Designing a nanobody against a DUF2750 domain-containing protein

How can one binder satisfy charged groups, oily side chains and exposed backbone at once? This site on a DUF2750 domain-containing protein from Micromonosporaceae presents all three, spread over helix, strand and loop. Burying nonpolar surface is generally favorable, but polar groups that lose their water need new partners.

Target sequence: MTTSAAHAAAFRRELPDAGEVWTVLEDGAYIAPHKRTGQRAMPFWSRQSRAQKVVAQVPAYQGLDVISIPLEEWLGDLLPWLIQEDILVGVNWSGNRATGYDVDPRQVIDWFVPSRVLG

Starting nanobody sequence: EVQLVESGGGLVQPGGSLTLSCAASGFTFSTSKMAWYRQAPGKKRELVAYITRDGDTDYMDSVKGRFTISRDNAKNSVYLQMNSLRAEDTAVYYCAKLLNYIRNVSEEYVPYWGQGTLVTVSS

Predicted structure:
């Protein structure tokens, strides 16, 4: 079974080796679509190919720019700002509607900061 | 805790000059994209100039040739030299830390701001 859980596990596993995280820009700006709960989430992918697949498959994402962010800038600058803005981290969204798990940025920082420093 | 502290604002006559400074702390300054914005009464904050980690600059059209942004990584500071000042330059000027790799500079995409310094250009 391919599920949001499998994609989230892949995100956690792949990102430290990649050293960078992928997202999309619309007119040079990040996107943070609203969930059905009313919260916003910003999408991130552990591989360029995952982001490119969403841009190719999902009409709302067509024409968006796929870019990378160095892992240390993401953890040190962008995620703390998402905390301030109450924006969730969308992890490896996939499928025809670009859906998946959305995780509190505090928890995402905890995933990577202690294990990367120690590991 | 990102901190940005502006200084150098004041009252100046048209045609005059001012230098604004922004002292930064709480982040790695040398790898950060830095900017100056300004806000006139009743208006949104607008980009004046930015400077990348590599020293590349860009300016809004109305200030090109009159204003110069610069950085000093040893002092964790960014500067705005303002020459040939005009009444329309009157505003509160804000130092900002931008996200690298995000190209849209509208104020809603700026994560960190200083408190601002007032520049008044008046006869």
């Amino acid at each position: 079974m391919t599920t949001s859980a499998a994609h989230a596990a892949a995100f956690r596993r792949e990102l430290p080796d990649a050293g960078e995280v992928w997202t999309v820009l619309e007119d040079g700006a990040y996107i943070a679509p609203h969930k059905r709960t009313g919260q916003r989430a910003m999408p991130f992918w552990s591989r360029q190919s995952r982001a490119q697949k969403v841009v190719a498959q999902v009409p709302a994402y067509q024409g968006l720019d796929v870019i990378s962010i160095p892992l240390e800038e993401w953890l040190g600058d962008l995620l703390p700002w998402l905390i301030q803005e109450d924006i969730l981290v969308g992890v490896n969204w996939s499928g025809n509607r670009a859906t998946g798990y959305d995780v509190d940025p505090r928890q995402v920082i905890d995933w990577f900061v202690p294990s990367r420093v120690l590991g | 805790e990102v901190q940005l502290v502006e200084s150098g604002g004041g009252l100046v006559q048209p045609g005059g000059s001012l230098t604004l400074s922004c002292a930064a702390s709480g982040f790695t300054f040398s790898t950060s994209k830095m900017a100056w914005y300004r806000q006139a009464p009743g208006k949104k904050r607008e980009l004046v100039a930015y400077i990348t980690r590599d020293g590349d600059t860009d300016y809004m059209d109305s200030v090109k040739g009159r204003f110069t942004i610069s950085r000093d990584n040893a002092k964790n500071s960014v500067y705005l030299q303002m020459n040939s000042l005009r009444a329309e330059d009157t505003a509160v000027y804000y130092c900002a830390k931008l996200l690298n790799y995000i190209r849209n500079v509208s104020e809603e995409y700026v994560p960190y701001w200083g408190q601002g310094t007032l520049v008044t250009v008046s006869s």

Every structure here, and every gain, loss or lack of change in binding, is estimated by computation rather than measured. All substitutions are in the nanobody, and numbering runs sequentially along each chain. Each mutant is made from, and compared with, the best design so far, and only improvements are carried forward.

1. Problem: What does Val110→Tyr do in the binder's CDR3 loop? Solution: Predicted binding is greatly reduced. Valine only grazes target Trp81, yet the mutant has no reliable bound model. So slight a contact does not explain the loss.

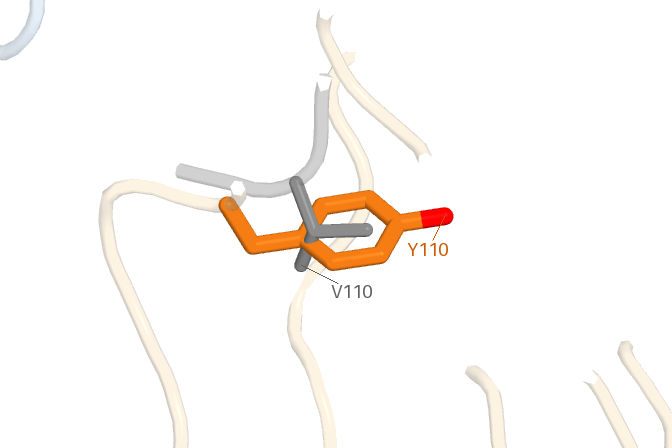
Val110→Tyr is laid onto the earlier pose, with the old side chain gray and the new one orange; target residues, blue in close-ups, are too distant to appear. Only one of the repeated predictions is pictured each time, with dashes for its possible hydrogen bonds; the discussion ignores those that don't recur across predictions.

2. Problem: How does Asn104→Leu, also in CDR3, fare? Solution: It sharply reduces predicted binding. Asn104 hydrogen-bonds to the backbone of target Asp27, pairs backbone to backbone with Gly28, and rests against Gly28 and Ala29. The mutant cannot be placed with confidence, possibly because leucine lacks the amide that suits this polar loop edge.

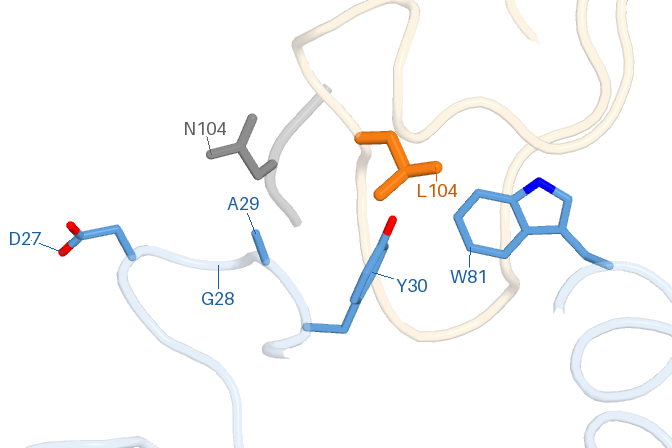
Asn104→Leu is laid onto the earlier pose beside target Asp27, Gly28, Ala29 and Tyr30.

3. Problem: What follows from Glu108→Met + Tyr109→Val in CDR3? Solution: Predicted binding is much reduced. Glu108 only brushes target Tyr30 and Trp81, while Tyr109 lies against target Ala29 and Tyr30. The pair removes a charge and an aromatic ring, and no dependable pose emerges. Neither substitution can be blamed alone.

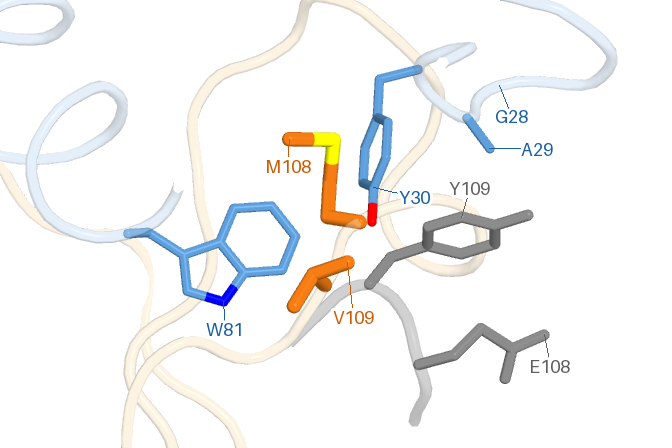
Glu108→Met + Tyr109→Val is laid onto the earlier pose near target Gly28, Ala29, Tyr30 and Trp81.

4. Problem: What about Tyr109→Asp by itself? Solution: The result is a large reduction in predicted binding. The ring that covered target Ala29 and Tyr30 becomes a short, charged side chain, and the binder's placement turns uncertain. A carboxylate is probably costly to bury against this largely nonpolar patch.

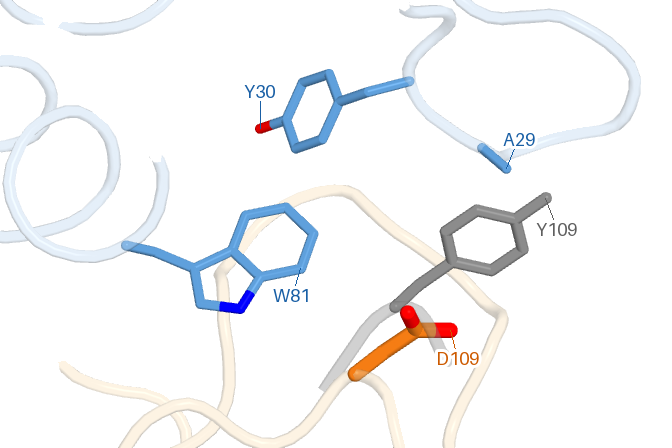
Tyr109→Asp is shown with target Ala29, Tyr30 and Trp81.

5. Problem: How does the design respond to Arg103→Thr in CDR3? Solution: Predicted binding is improved, and Thr103 is kept. Arginine's salt bridge to target Asp65 and its packing against Gly28 disappear, but the backbone hydrogen bond with Gly28 stays. Binder Leu99 now touches target Tyr30, binder Asn100 gains a backbone hydrogen bond to it, and binder Ile102 meets target Ala29, although binder Tyr109 leaves Tyr30. The smaller residue may let CDR3 settle more closely along the target loop.

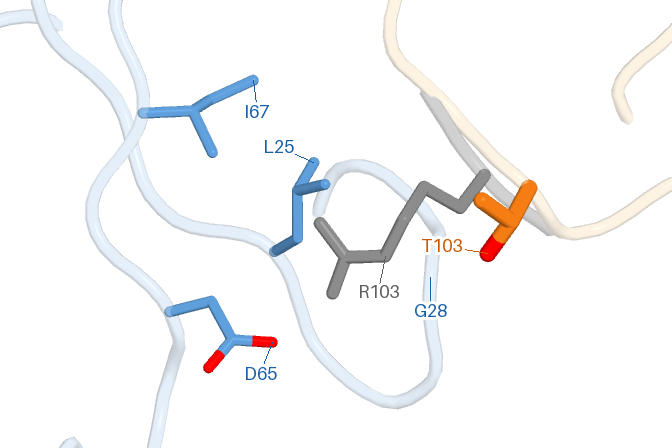
Arg103→Thr is shown with target Leu25, Gly28, Asp65 and Ile67.

6. Problem: What is the effect of Asn100→Tyr + Thr103→Asn? Solution: Together they greatly reduce predicted binding. The original CDR3 residues make backbone hydrogen bonds to target Tyr30 and Gly28, respectively, whereas the mutant yields no trustworthy complex. A bulky ring might disturb that pairing, but the two effects are not separated.

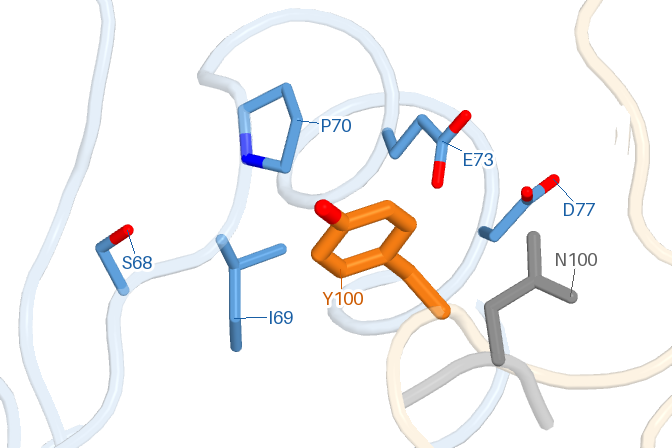
Asn100→Tyr is shown with target Ile69, Pro70, Glu73 and Asp77.

7. Problem: What happens with Asn100→Arg? Solution: Predicted binding is reduced. Arginine trades the backbone hydrogen bond to target Tyr30 for a salt bridge with target Glu73, while binder Arg53 loses its own bridge to that glutamate. Binder Leu99 and Tyr101 also part from target Tyr30 and Pro70, respectively. New contacts, including binder Tyr101 against target Leu78, apparently fail to compensate.

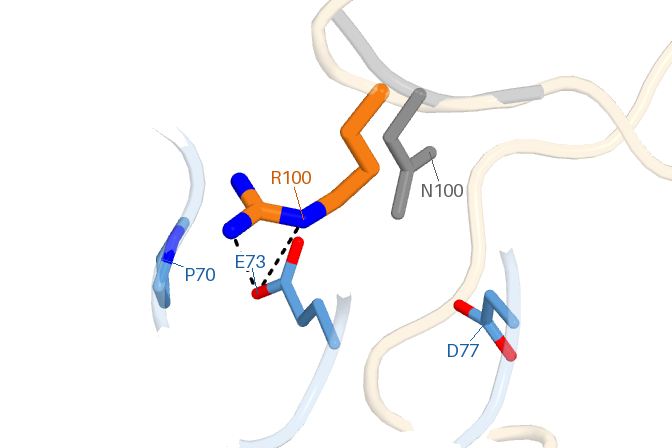
Asn100→Arg appears beside target Pro70, Glu73 and Asp77.

8. Problem: How does Leu99→Met in CDR3 compare? Solution: Predicted binding is essentially unchanged, so leucine stays. Both side chains contact target Leu78 and Trp81, but methionine touches Asp77 in place of Tyr30. Binder Asn100 loses its bond to target Tyr30, and binder Tyr101 its packing on target Pro70 and hydrogen bond to Glu73. Covering the hydrophobic helix face may be enough to offset these losses.

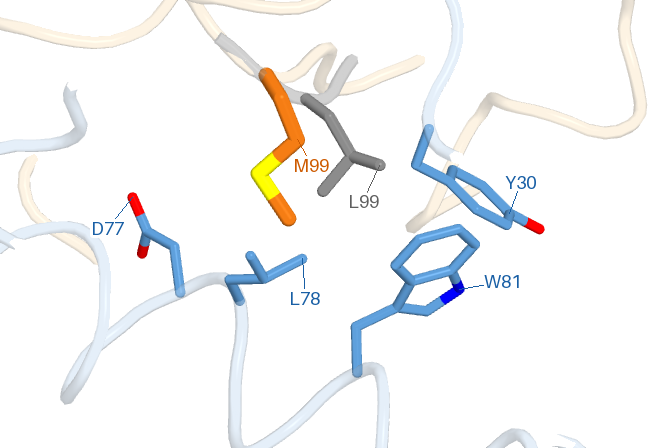
Leu99→Met is shown among target Tyr30, Asp77, Leu78 and Trp81.

9. Problem: What does Arg53→Glu do in CDR2? Solution: This substitution reduces predicted binding. Arginine forms a salt bridge with target Glu73, whereas glutamate finds no lasting partner. Loss of the ion pair is the likely cause, perhaps compounded by repulsion between like charges.

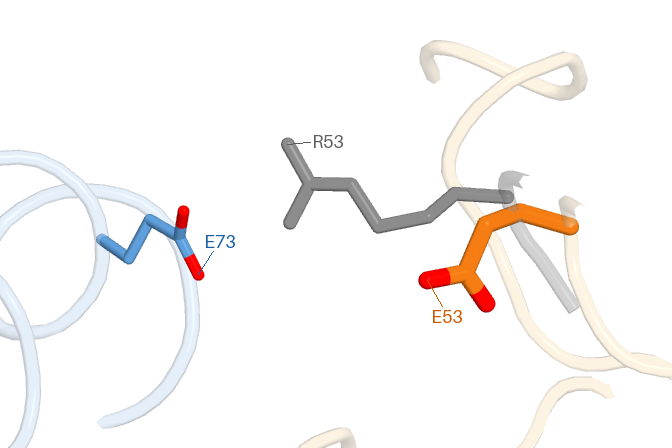
Arg53→Glu is shown with target Glu73.

10. Problem: How does Leu99→Val fare? Solution: Predicted binding is severely reduced. Leucine spans target Tyr30, Leu78 and Trp81, and with valine no convincing pose is found. Since methionine is tolerated, the position seems to need reach as well as nonpolar character, and valine is shorter and branches next to the backbone.

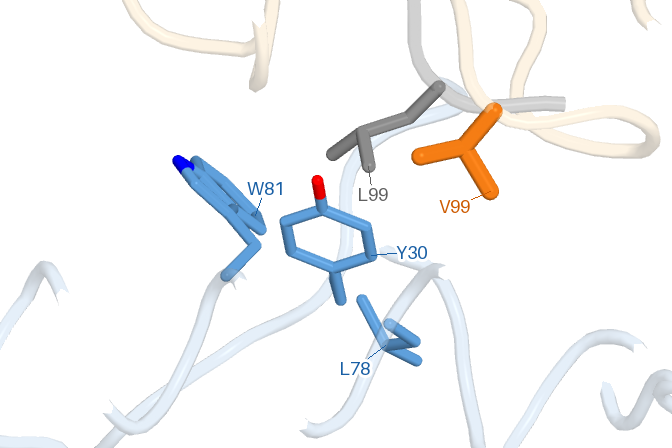
Leu99→Val appears with target Tyr30, Leu78 and Trp81.

11. Problem: What follows from Arg53→Tyr? Solution: The mutant shows reduced predicted binding. Tyrosine makes no persistent contact to replace the salt bridge with target Glu73. Binder Tyr112 gains hydrogen bonds to the backbone of target Asp77 and Trp81, but binder Asn100, Tyr101 and Pro111 lose theirs to the target. With both a neutral and an acidic replacement falling short, positive charge probably matters here.

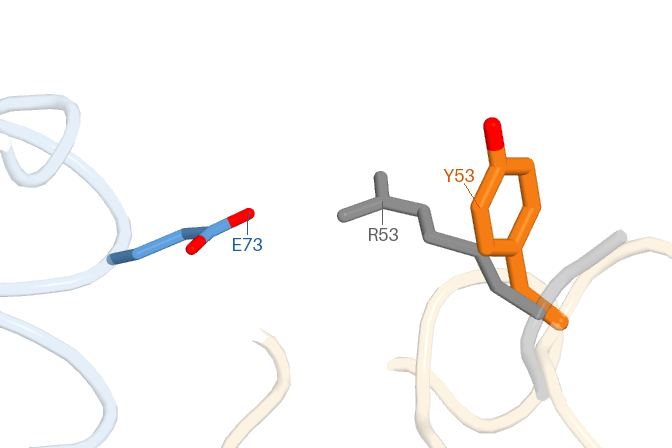
Arg53→Tyr is shown with target Glu73.

12. Problem: What is the effect of Thr103→Arg + Pro111→Phe in CDR3? Solution: Predicted binding is greatly reduced. Thr103 pairs with the backbone of target Gly28, while Pro111 sits against target Trp81 and makes a backbone hydrogen bond to Gln84. The mutant has no credible bound arrangement. Arg103 allowed one in the starting design, so the bulky phenylalanine is a suspect, though it is not tested alone.

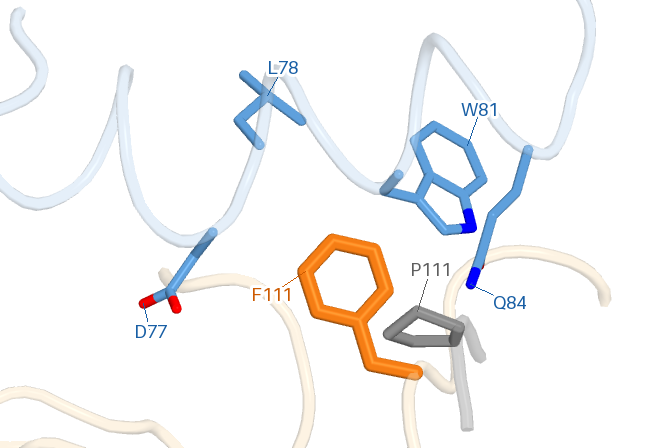
Pro111→Phe is shown with target Asp77, Leu78, Trp81 and Gln84.

13. Problem: What happens with Thr103→Asn + Glu108→Asp? Solution: The pair reduces predicted binding. Position 103 loses its backbone bond with target Gly28 and merely skims Ala29, while position 108, previously unengaged, gains a backbone hydrogen bond to target Gln84. The binder shifts, bringing its Tyr101 against target Leu25 and Gly28 but breaking its Arg53 salt bridge and the contacts of its Leu99 and Asn100 with target Tyr30. This rearrangement may explain the loss, though either substitution could drive it.

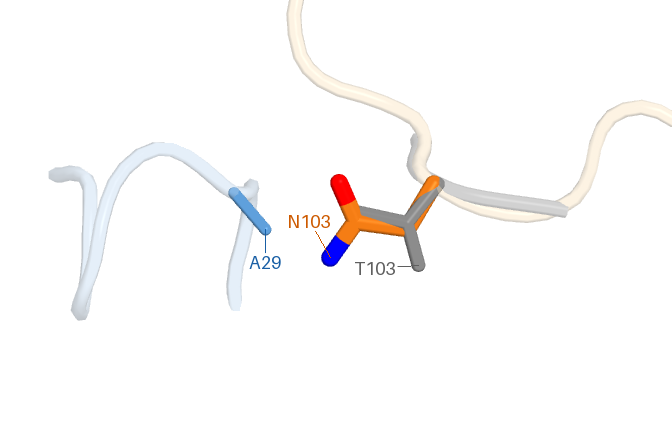
Thr103→Asn is shown near target Ala29, with the old binder laid onto the new pose.

14. Problem: How does the design respond to Asn100→Pro? Solution: Predicted binding improves, and Pro100 joins Thr103 in the best design so far. The backbone hydrogen bond to target Tyr30 survives, and proline adds packing against target Asp77. Binder Ile102 and Asn104 lose contact with target Ala29, and binder Pro111 its bond to target Gln84. The compact ring may fit better than a long side chain while holding CDR3 in a suitable shape.

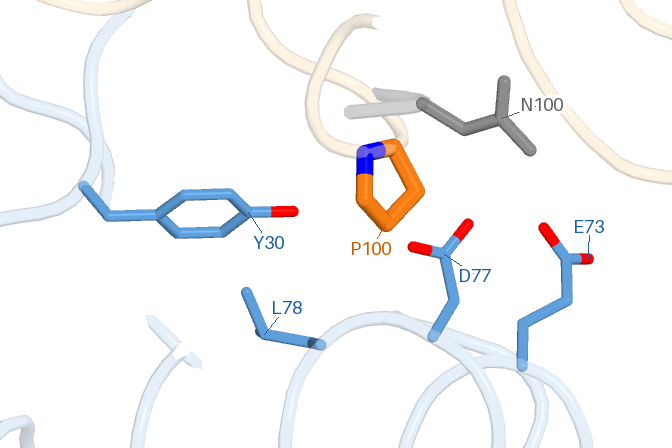
Asn100→Pro appears among target Tyr30, Glu73, Asp77 and Leu78.

15. Problem: What does Tyr109→Met + Pro111→Ser do? Solution: It improves predicted binding, and both substitutions are kept. Methionine preserves the contact with target Ala29, and serine stays against target Trp81 while restoring the backbone hydrogen bond to Gln84. Binder Asn104 also regains its packing on target Ala29. Greater flexibility may help this stretch fit, but the credit belongs to the pair.

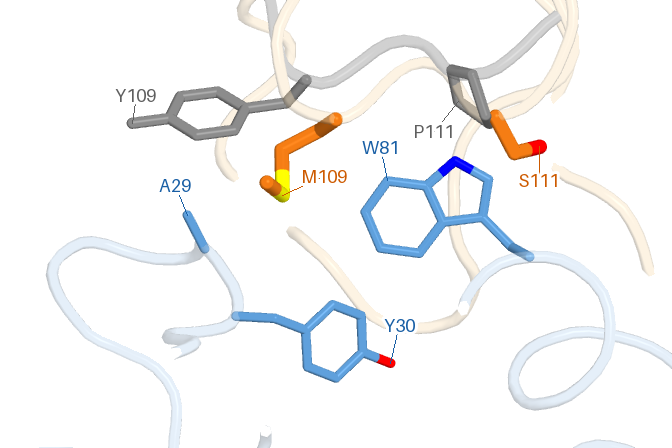
Tyr109→Met + Pro111→Ser is shown with target Ala29, Tyr30 and Trp81.

16. Problem: How does Tyr101→Thr in CDR3 compare? Solution: Predicted binding is reduced by a wide margin. Tyrosine lies across target Ile69, Pro70 and Glu73 and hydrogen-bonds to Glu73. Threonine instead makes only a backbone pairing with target Tyr30. Although it retains a hydroxyl, it presumably lacks the ring's reach and broad surface.

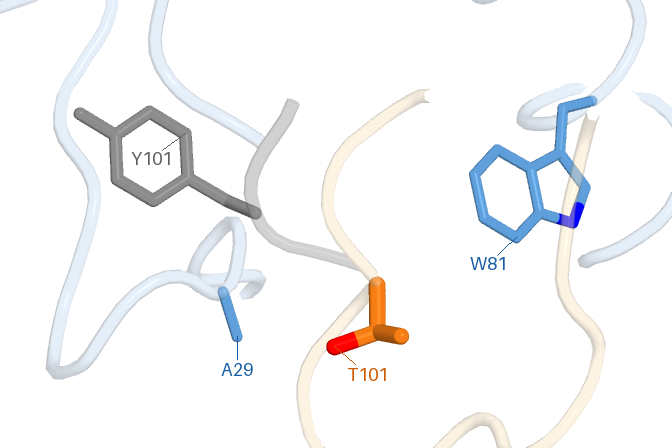
Tyr101→Thr is shown near target Ala29 and Trp81, with the old binder laid onto the new pose.

The best design overall is mutant 15, carrying Asn100→Pro + Arg103→Thr + Tyr109→Met + Pro111→Ser. Its predicted binding is greatly improved over the start, and its interface is modelled with confidence.

Final sequence: EVQLVESGGGLVQPGGSLTLSCAASGFTFSTSKMAWYRQAPGKKRELVAYITRDGDTDYMDSVKGRFTISRDNAKNSVYLQMNSLRAEDTAVYYCAKLLPYITNVSEEMVSYWGQGTLVTVSS

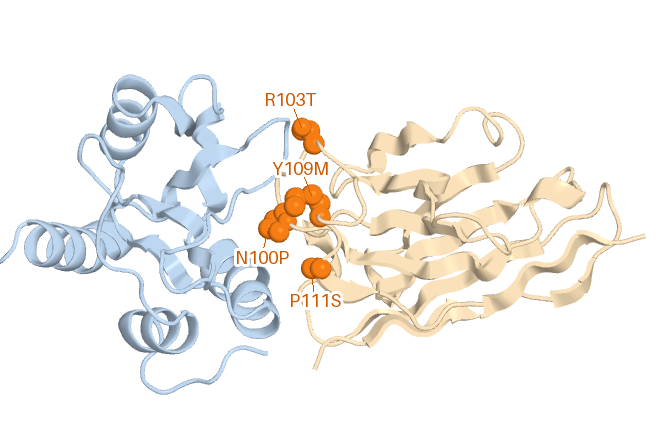
The whole final complex shows the target in pale blue and the binder in pale orange, with side chains that differ from the start as orange spheres.

The predictions favor an interface carried mainly by CDR3. At its center, they prefer a nonpolar side chain with enough reach at binder position 99, leucine or methionine, against target Trp81, and tyrosine at binder position 101 over target Ile69, Pro70 and Glu73. In CDR2, Arg53 is the favored partner for target Glu73. Binder Lys97 similarly pairs with target Asp77, though it is never varied.

Along the target loop from Asp27 to Tyr30, the predictions favor backbone hydrogen bonding by compact binder residues: Pro100, Thr103 and Asn104. Binder Met109 and Ser111 are favored together, reaching target Ala29, Trp81 and Gln84.

In the binder, the predictions argue against shortening 99 or 101, removing the positive charge at 53, and placing arginine at 100, leucine at 104, aspartate at 109 or tyrosine at 110. They also suggest that a salt bridge is a poor trade when it costs close backbone pairing with the target loop.